The target is a type I restriction enzyme R protein N-terminal domain-containing protein from leotiomyceta.

Target sequence: MLILSELVQFVENDSTREDSVKAMASGILNNYFPVANGYTVASKQNRNNNLADFIILRIQRRFPGDRVIVDHIFVEAKRASEKLQASLEQLENALEHANTQFGRCWAIIIHGTDFKFYEYHQNRTEHARLLPWGPPNQSQLQNSFHARNDSVEVEWMLRHMAQNDTPPAR

Starting minibinder: NLEDRLDDLEFELEYYRKHLKDLARERYGRGNVDIDDLLNSDDEDIRYYARFYFFLEDLYAEAARRARREARQ

Predicted structure:
Amino acid sequence: MLILSELVQFVENDSTREDSVKAMASGILNNYFPVANGYTVASKQNRNNNLADFIILRIQRRFPGDRVIVDHIFVEAKRASEKLQASLEQLENALEHANTQFGRCWAIIIHGTDFKFYEYHQNRTEHARLLPWGPPNQSQLQNSFHARNDSVEVEWMLRHMAQNDTPPAR
Amino acid sequence: NLEDRLDDLEFELEYYRKHLKDLARERYGRGNVDIDDLLNSDDEDIRYYARFYFFLEDLYAEAARRARREARQ
């Protein structure tokens, strides 16, 4: 929670610049998905000519001498004024070509300080692949959280993704 | 601002309405179903998207009420 508060200041100091949002996103993502835990936060990644602002890569070991690098999370990080439709289209286009073990990975849209969390299920029909999700046992279904005001929820969501290689099968 | 928020919520409502129609077509063979009826669907995913859709409607209604109040000042 303290690290979230410190990194959110990048955007609070300049909420209109996309570079501030990307700097905040990079810091937050590297904190929760560090190299020491087998992750790589890779910026400006391409999947079949579709760019994602970040892809978090994960090293997966199945047996001695077998290493696979898979796409763990796709992230779009835009300024607060960006239209959700544009970001969601960019995210879906990149996700269509995700390198996953079971056809499932995580996704996040960051607009300013707002985090929207998704599961991606490649094997579902076109308009049902991207599933909004949030913490369990909420009185309301919510997938969107403010990194300062809802920092507990954002941290829980990020730690949950770090603890689970894929979304559950649906 | 509230106008941008309302625009995004309108987009999301249409986006998830299309998801629900696609899920209903896949599950029941037709997509022309009343979304209210999908809250009681026997399919867990359809129930989830229907609940999410009505949550978004509540958010839209609240944002719209706030926009009307601010326009009156």

All structures and outcomes here are computer predictions, and none has been tested experimentally.

## Glu12Ile

The first variant puts isoleucine in place of Glu12, which sits on the binder's first helix against target Leu84. The result is expected to be a far weaker binder, so the starting design stays. No reliable binding position emerges. A hydrophobic side chain looks like a natural partner for leucine, but glutamate's charge or reach may matter more, with target Lys116 nearby.

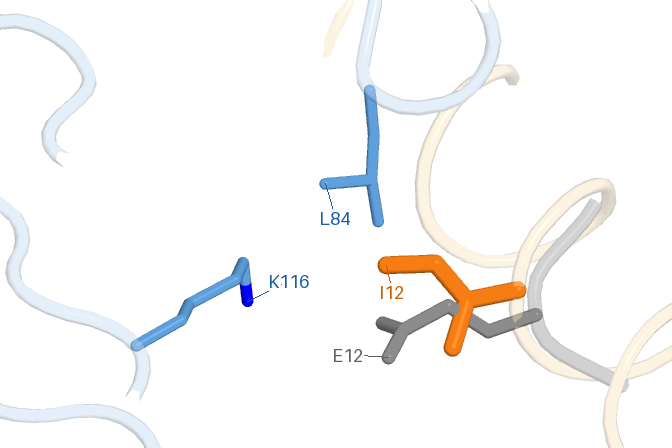
Glu12Ile overlaid on the earlier design's pose, with the old side chain gray, the new one orange and target Leu84 and Lys116 blue. Only one of the repeated predictions is pictured each time, with dashes for its possible hydrogen bonds; the text goes by what most predictions agree on, which may be fewer bonds.

## Glu12Asp/Asp45Asn

This variant shortens Glu12, beside target Leu84, and neutralizes Asp45, a third-helix residue that forms a salt bridge with target Arg124. A much weaker binder is expected, and neither swap is kept. The complex is too uncertain to read, and either the shorter reach or the lost charge could be responsible.

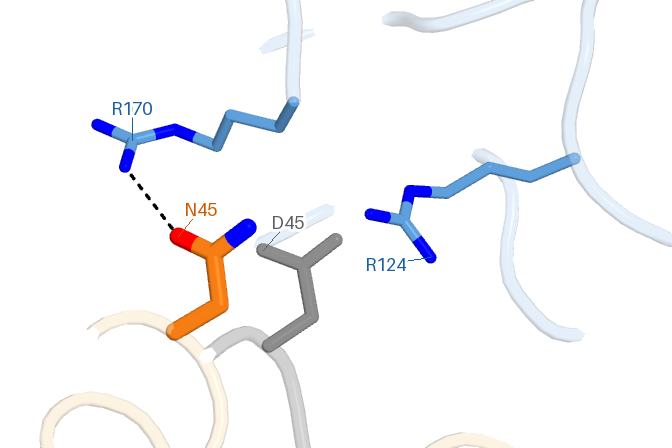
Asp45Asn with target Arg124 and Arg170.

## His19Ile/Ala64Val

His19, on the first helix, rests against target His127 and hydrogen bonds to its backbone, while Ala64, on the third, has no lasting target contact. The pair is expected to make a stronger binder and becomes the best design so far.

Ile19 gives up the hydrogen bond but touches both His127 and Ala128 of the target. Val64 remains uninvolved. Better nonpolar packing at position 19 is a plausible explanation, though the swaps are not tested separately.

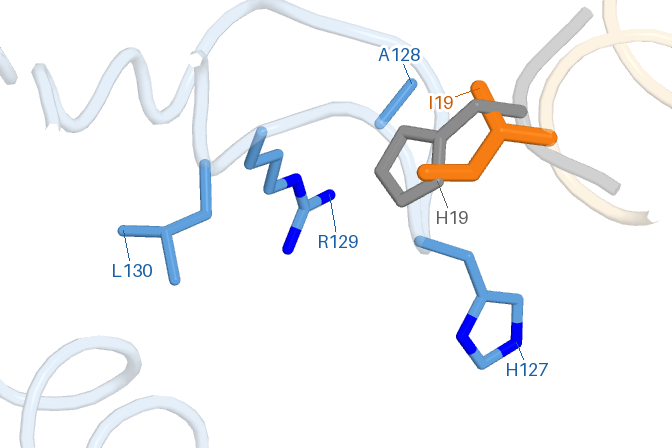
His19Ile beside the target stretch from His127 to Leu130.

## Phe55Met

On the third helix, Phe55 lies along target loop residues Gln140, Leu141 and Gln142. With methionine there, the design is expected to be a stronger binder, and the swap carries forward. Met55 meets the same residues, so the contacts alone don't explain the gain. A flexible chain may fit the loop more easily than a rigid ring.

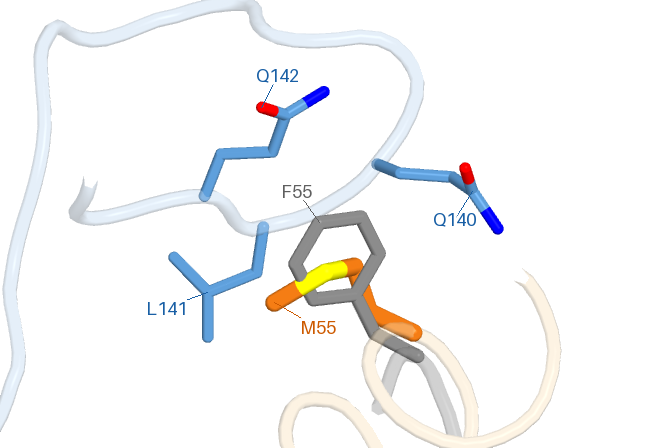
Phe55Met with target Gln140, Leu141 and Gln142.

## Ala63Thr

Ala63, further along the third helix, makes no consistent contact with the target. Predicted binding is about the same with threonine, so alanine stays. Thr63 finds no partner either, which probably explains the indifference, although binder Asp4 loses its salt bridge to target Lys83.

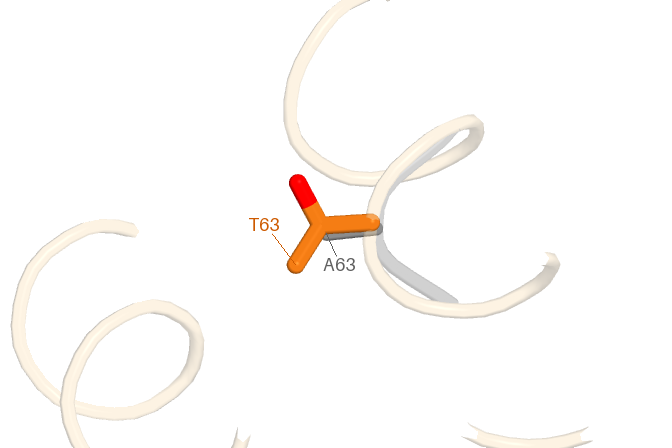
Ala63Thr, with no target residue near enough to draw.

## Asp7Ser/Glu12Asp

Two first-helix acids change: Asp7, which pairs with target Lys83, and Glu12, which touches target Leu84. This variant is expected to be a far weaker binder than the best design so far and is dropped. It cannot be placed on the target with confidence. Glu12Asp is a suspect, having appeared in an earlier large loss, but removing Asp7's salt bridge could also hurt.

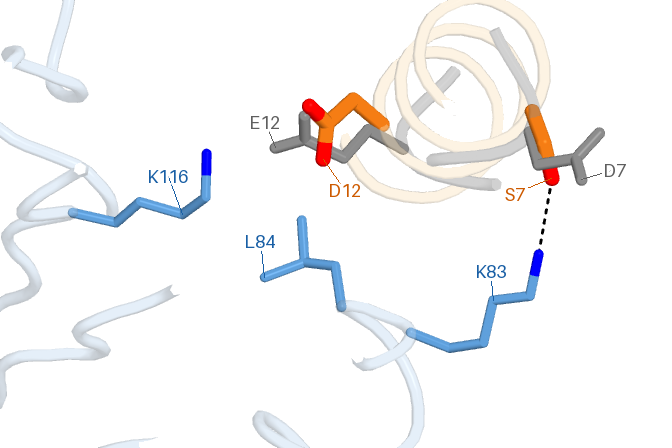
Asp7Ser/Glu12Asp with target Lys83, Leu84 and Lys116.

## Leu23Phe/Asp45Glu

Leu23, on the first helix, only grazes target Thr125, while Asp45 pairs with target Arg124. Enlarging both is expected to give a stronger binder, and this becomes the best design so far.

Phe23 settles against target Arg124, Leu131 and Arg170, and Glu45 now forms its salt bridge with Arg170. The ring probably suits a surface made of leucine and the long stems of arginines, but neither swap can be credited alone. Elsewhere, binder Glu12 gains a salt bridge to target Lys116, while binder Tyr48 loses its hydrogen bond to the backbone of target Pro132.

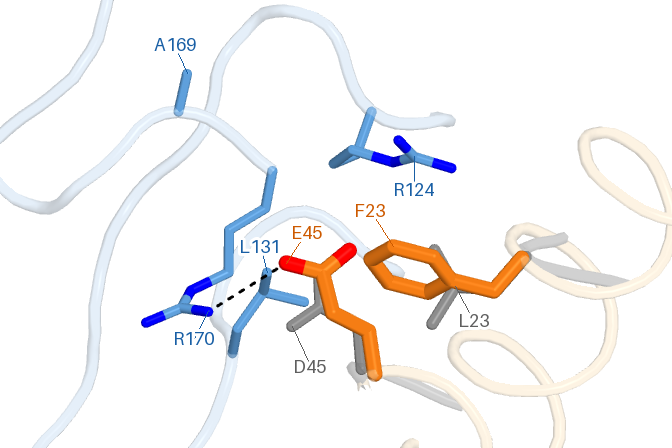
Leu23Phe/Asp45Glu with target Arg124, Leu131, Ala169 and Arg170, the old binder overlaid on the new pose.

## Glu12Met/Phe23Tyr

Methionine replaces Glu12, now engaged with target Leu84 and Lys116, and Phe23 gains a hydroxyl amid target Arg124, Leu131 and Arg170. The expectation is a far weaker binder, and both swaps are discarded. There is no trustworthy structure to inspect. Losing the charge opposite Lys116 may be costly, and the hydroxyl may crowd its neighbors.

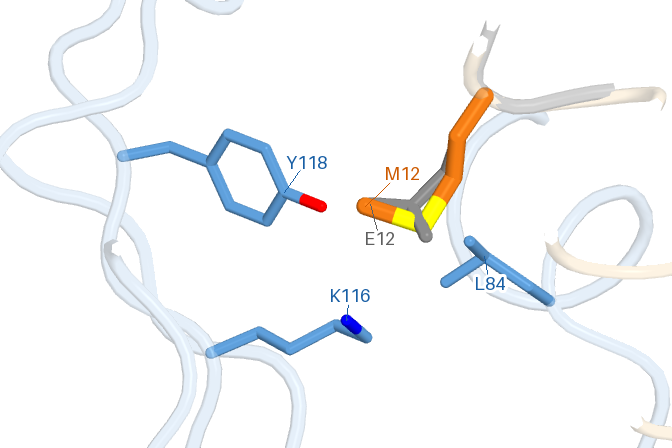
Glu12Met overlaid on the earlier pose, with target Leu84, Lys116 and Tyr118.

## Asp7Glu/Glu12Phe

Asp7, the partner of target Lys83, grows by one carbon, and an aromatic ring replaces Glu12 beside target Leu84 and Lys116. This too is expected to be a much weaker binder and is set aside. Its placement is uncertain. Since position 7 keeps its charge, position 12 seems the likelier cause.

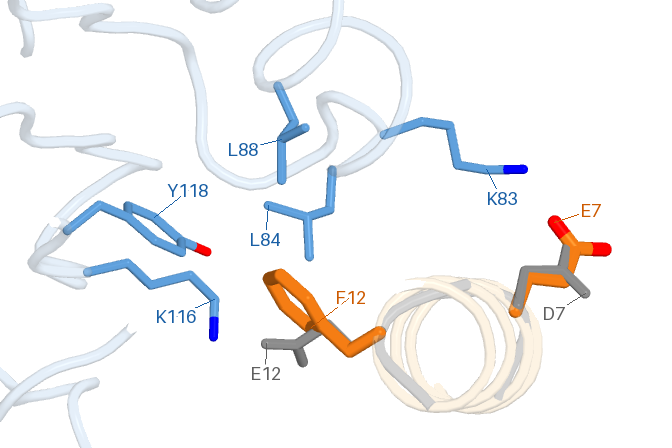
Asp7Glu/Glu12Phe overlaid on the earlier pose, with target Lys83, Leu84, Leu88, Lys116 and Tyr118.

## Phe11Tyr/Phe23Met

Phe11 sits against Leu84, Gln85 and Leu88 on a target helix, and Phe23 against target Arg124, Leu131 and Arg170. Changing both yields what is expected to be a weaker binder, so the phenylalanines stay.

The binder shifts on the target. Tyr11 loses Leu84, Met23 holds no steady contact, and binder Glu12 parts from target Lys116. Both patches may prefer a plain aromatic ring, though the two effects can't be separated.

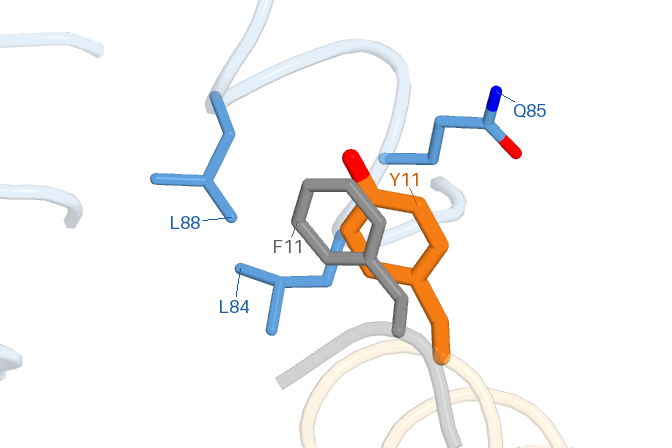
Phe11Tyr with target Leu84, Gln85 and Leu88.

## Lys18Tyr/Glu26Met

On the first helix, Lys18 brushes target His127 and Ala128, and Glu26 forms a salt bridge with target Arg124. The variant is expected to be a weaker binder and is not kept.

Tyr18 makes fuller contact with His127 and Ala128 and hydrogen bonds to the backbone of target Glu126, but Met26 only skims Arg124 and Thr125. The links from binder Glu12 to target Lys116 and from binder Tyr15 to target Glu92, a salt bridge and a hydrogen bond, also break. These polar losses may outweigh the new contacts.

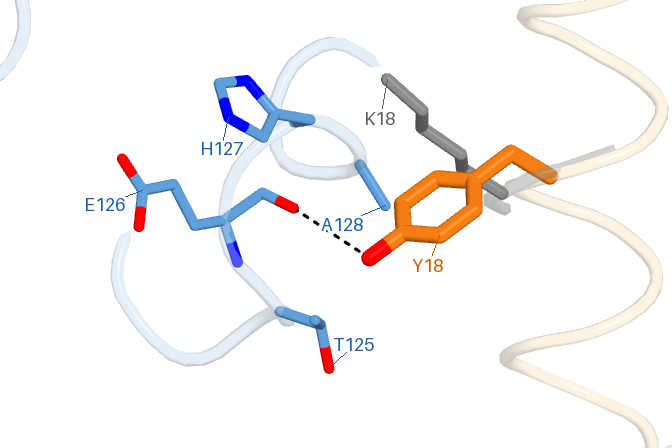
Lys18Tyr beside the target loop from Thr125 to Ala128.

## Phe23Glu/Tyr49Met

Phe23 touches target Arg124, Leu131 and Arg170. Tyr49, on the third helix, leans on target Leu131 and Pro132 and hydrogen bonds to Arg170. Replacing both rings is expected to produce a far weaker binder, and the best design so far stands. No dependable complex is predicted. Glutamate might seem suited to the arginines, but the patch around Leu131 probably needs aromatic bulk.

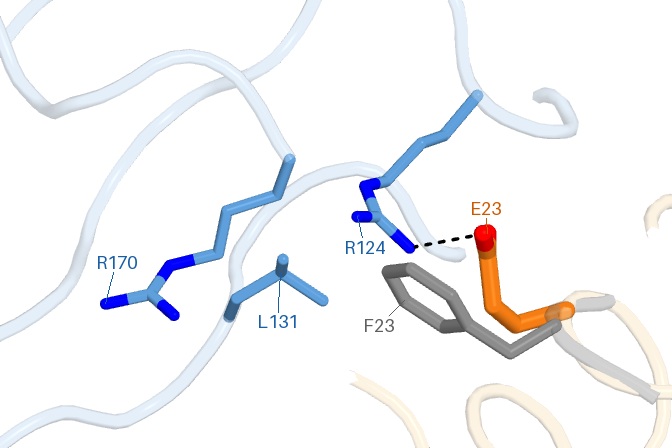
Phe23Glu with target Arg124, Leu131 and Arg170.

## Met55Ile

Met55, which by now contacts only target Gln140, becomes a branched isoleucine. The binder is expected to be neither stronger nor weaker, and methionine stays. Ile55 adds contact with target Leu141, while binder Arg27 comes close to the like-charged target Arg124. The two changes may offset each other.

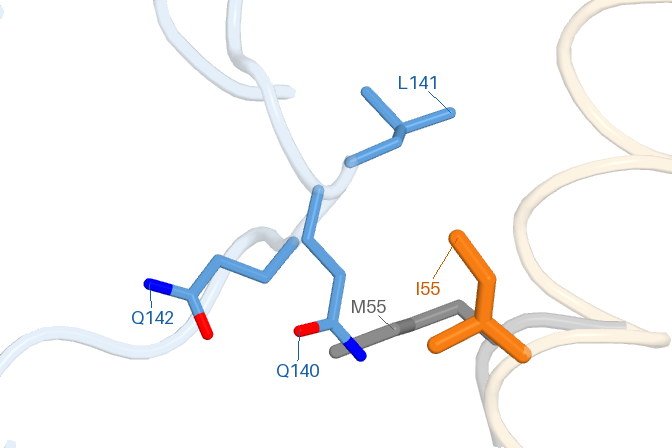
Met55Ile with target Gln140, Leu141 and Gln142.

## Ile19Gly

This swap removes the side chain of Ile19, now nestled against target Ala128 and Leu131. A far weaker binder is expected, so isoleucine is retained. Gly19 scarcely reaches target His127 and Ala128, and binder Glu12 loses its salt bridge. Glycine likely leaves a gap at the interface and may also loosen the helix.

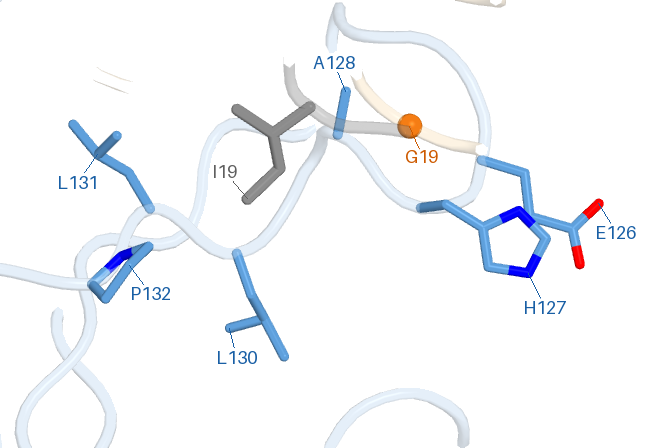
Ile19Gly with target residues including His127, Ala128, Leu130 and Leu131.

## Ile19Met/Asp22Asn

Ile19, against target Ala128 and Leu131, changes along with Asp22, which forms a salt bridge with target Arg124 and a hydrogen bond with Thr125. The combination is expected to be a weaker binder and is left behind.

Met19 keeps the same partners, whereas Asn22 trades both of its own for a hydrogen bond to the backbone of target Glu126. That points toward the lost charge, though methionine may also fit less well.

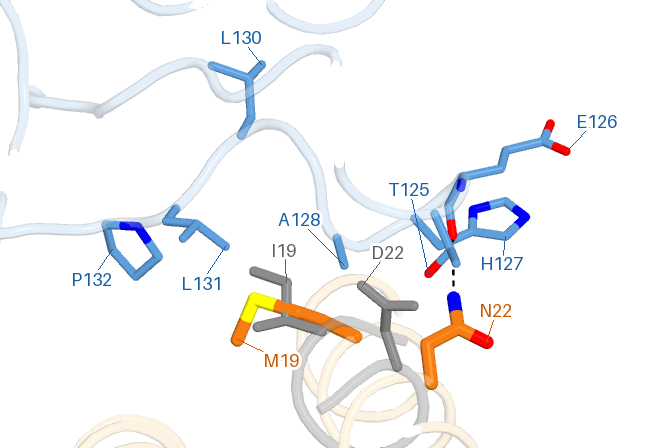
Ile19Met/Asp22Asn with target residues including Thr125, Glu126, Ala128 and Leu131.

## Asp8Leu/Glu12Trp

On the first helix, Asp8 hydrogen bonds to the backbone of target Leu84, and Glu12 touches that leucine while pairing with target Lys116. With both made hydrophobic, the design is expected to be a much weaker binder and is rejected. It finds no convincing position on the target, plausibly because neither new side chain can reproduce those polar contacts.

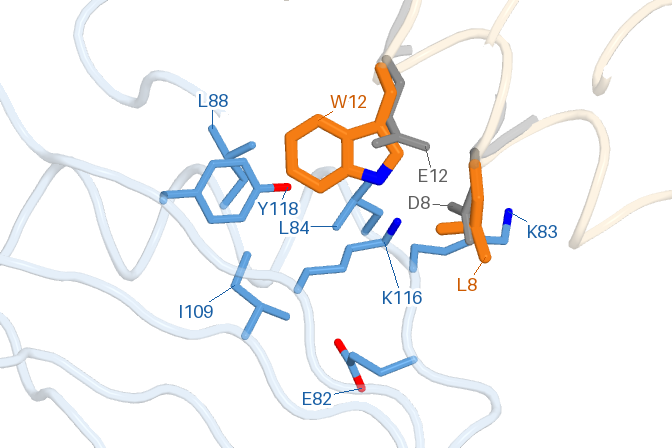
Asp8Leu/Glu12Trp overlaid on the earlier pose, with target residues including Lys83, Leu84, Leu88 and Lys116.

## What the target wants

The best design overall carries His19Ile/Leu23Phe/Asp45Glu/Phe55Met/Ala64Val. It is expected to be a far stronger binder than the start, and its interface is predicted with confidence.

Final sequence: NLEDRLDDLEFELEYYRKILKDFARERYGRGNVDIDDLLNSDDEEIRYYARFYFMLEDLYAEAVRRARREARQ

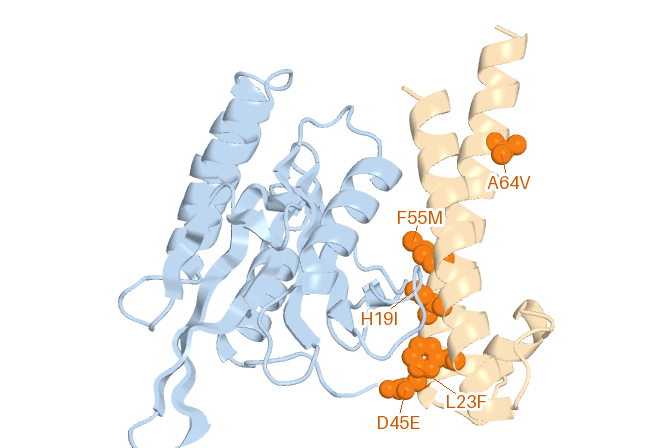
The final complex, with the target pale blue, the binder pale orange and side chains that differ from the start as orange spheres.

The predictions favor nonpolar packing bordered by acids that meet the target's lysines and arginines. On the binder's first helix, Phe11 covers target Leu84 and Leu88, Tyr15 hydrogen bonds to target Glu92, and Ile19 and Phe23 gather around target Leu131. On the third, Tyr48, Tyr49 and Phe52 cover the region around target Pro132 and Leu141, while position 55 does about equally well with methionine or isoleucine.

Among the binder's acids, Asp4 and Asp7 face target Lys83, Asp8 the backbone of Leu84, Glu12 target Lys116, Asp22 and Glu26 target Arg124, and Glu45 target Arg170. Glu12 looks especially worth keeping: every variant that replaces it is predicted to bind far more weakly, although only isoleucine is tried alone.

The predictions also argue against glycine at position 19. With less certainty, since those swaps come in pairs, they discourage neutralizing the acids facing target Arg124 or giving up the rings at binder positions 23 and 49.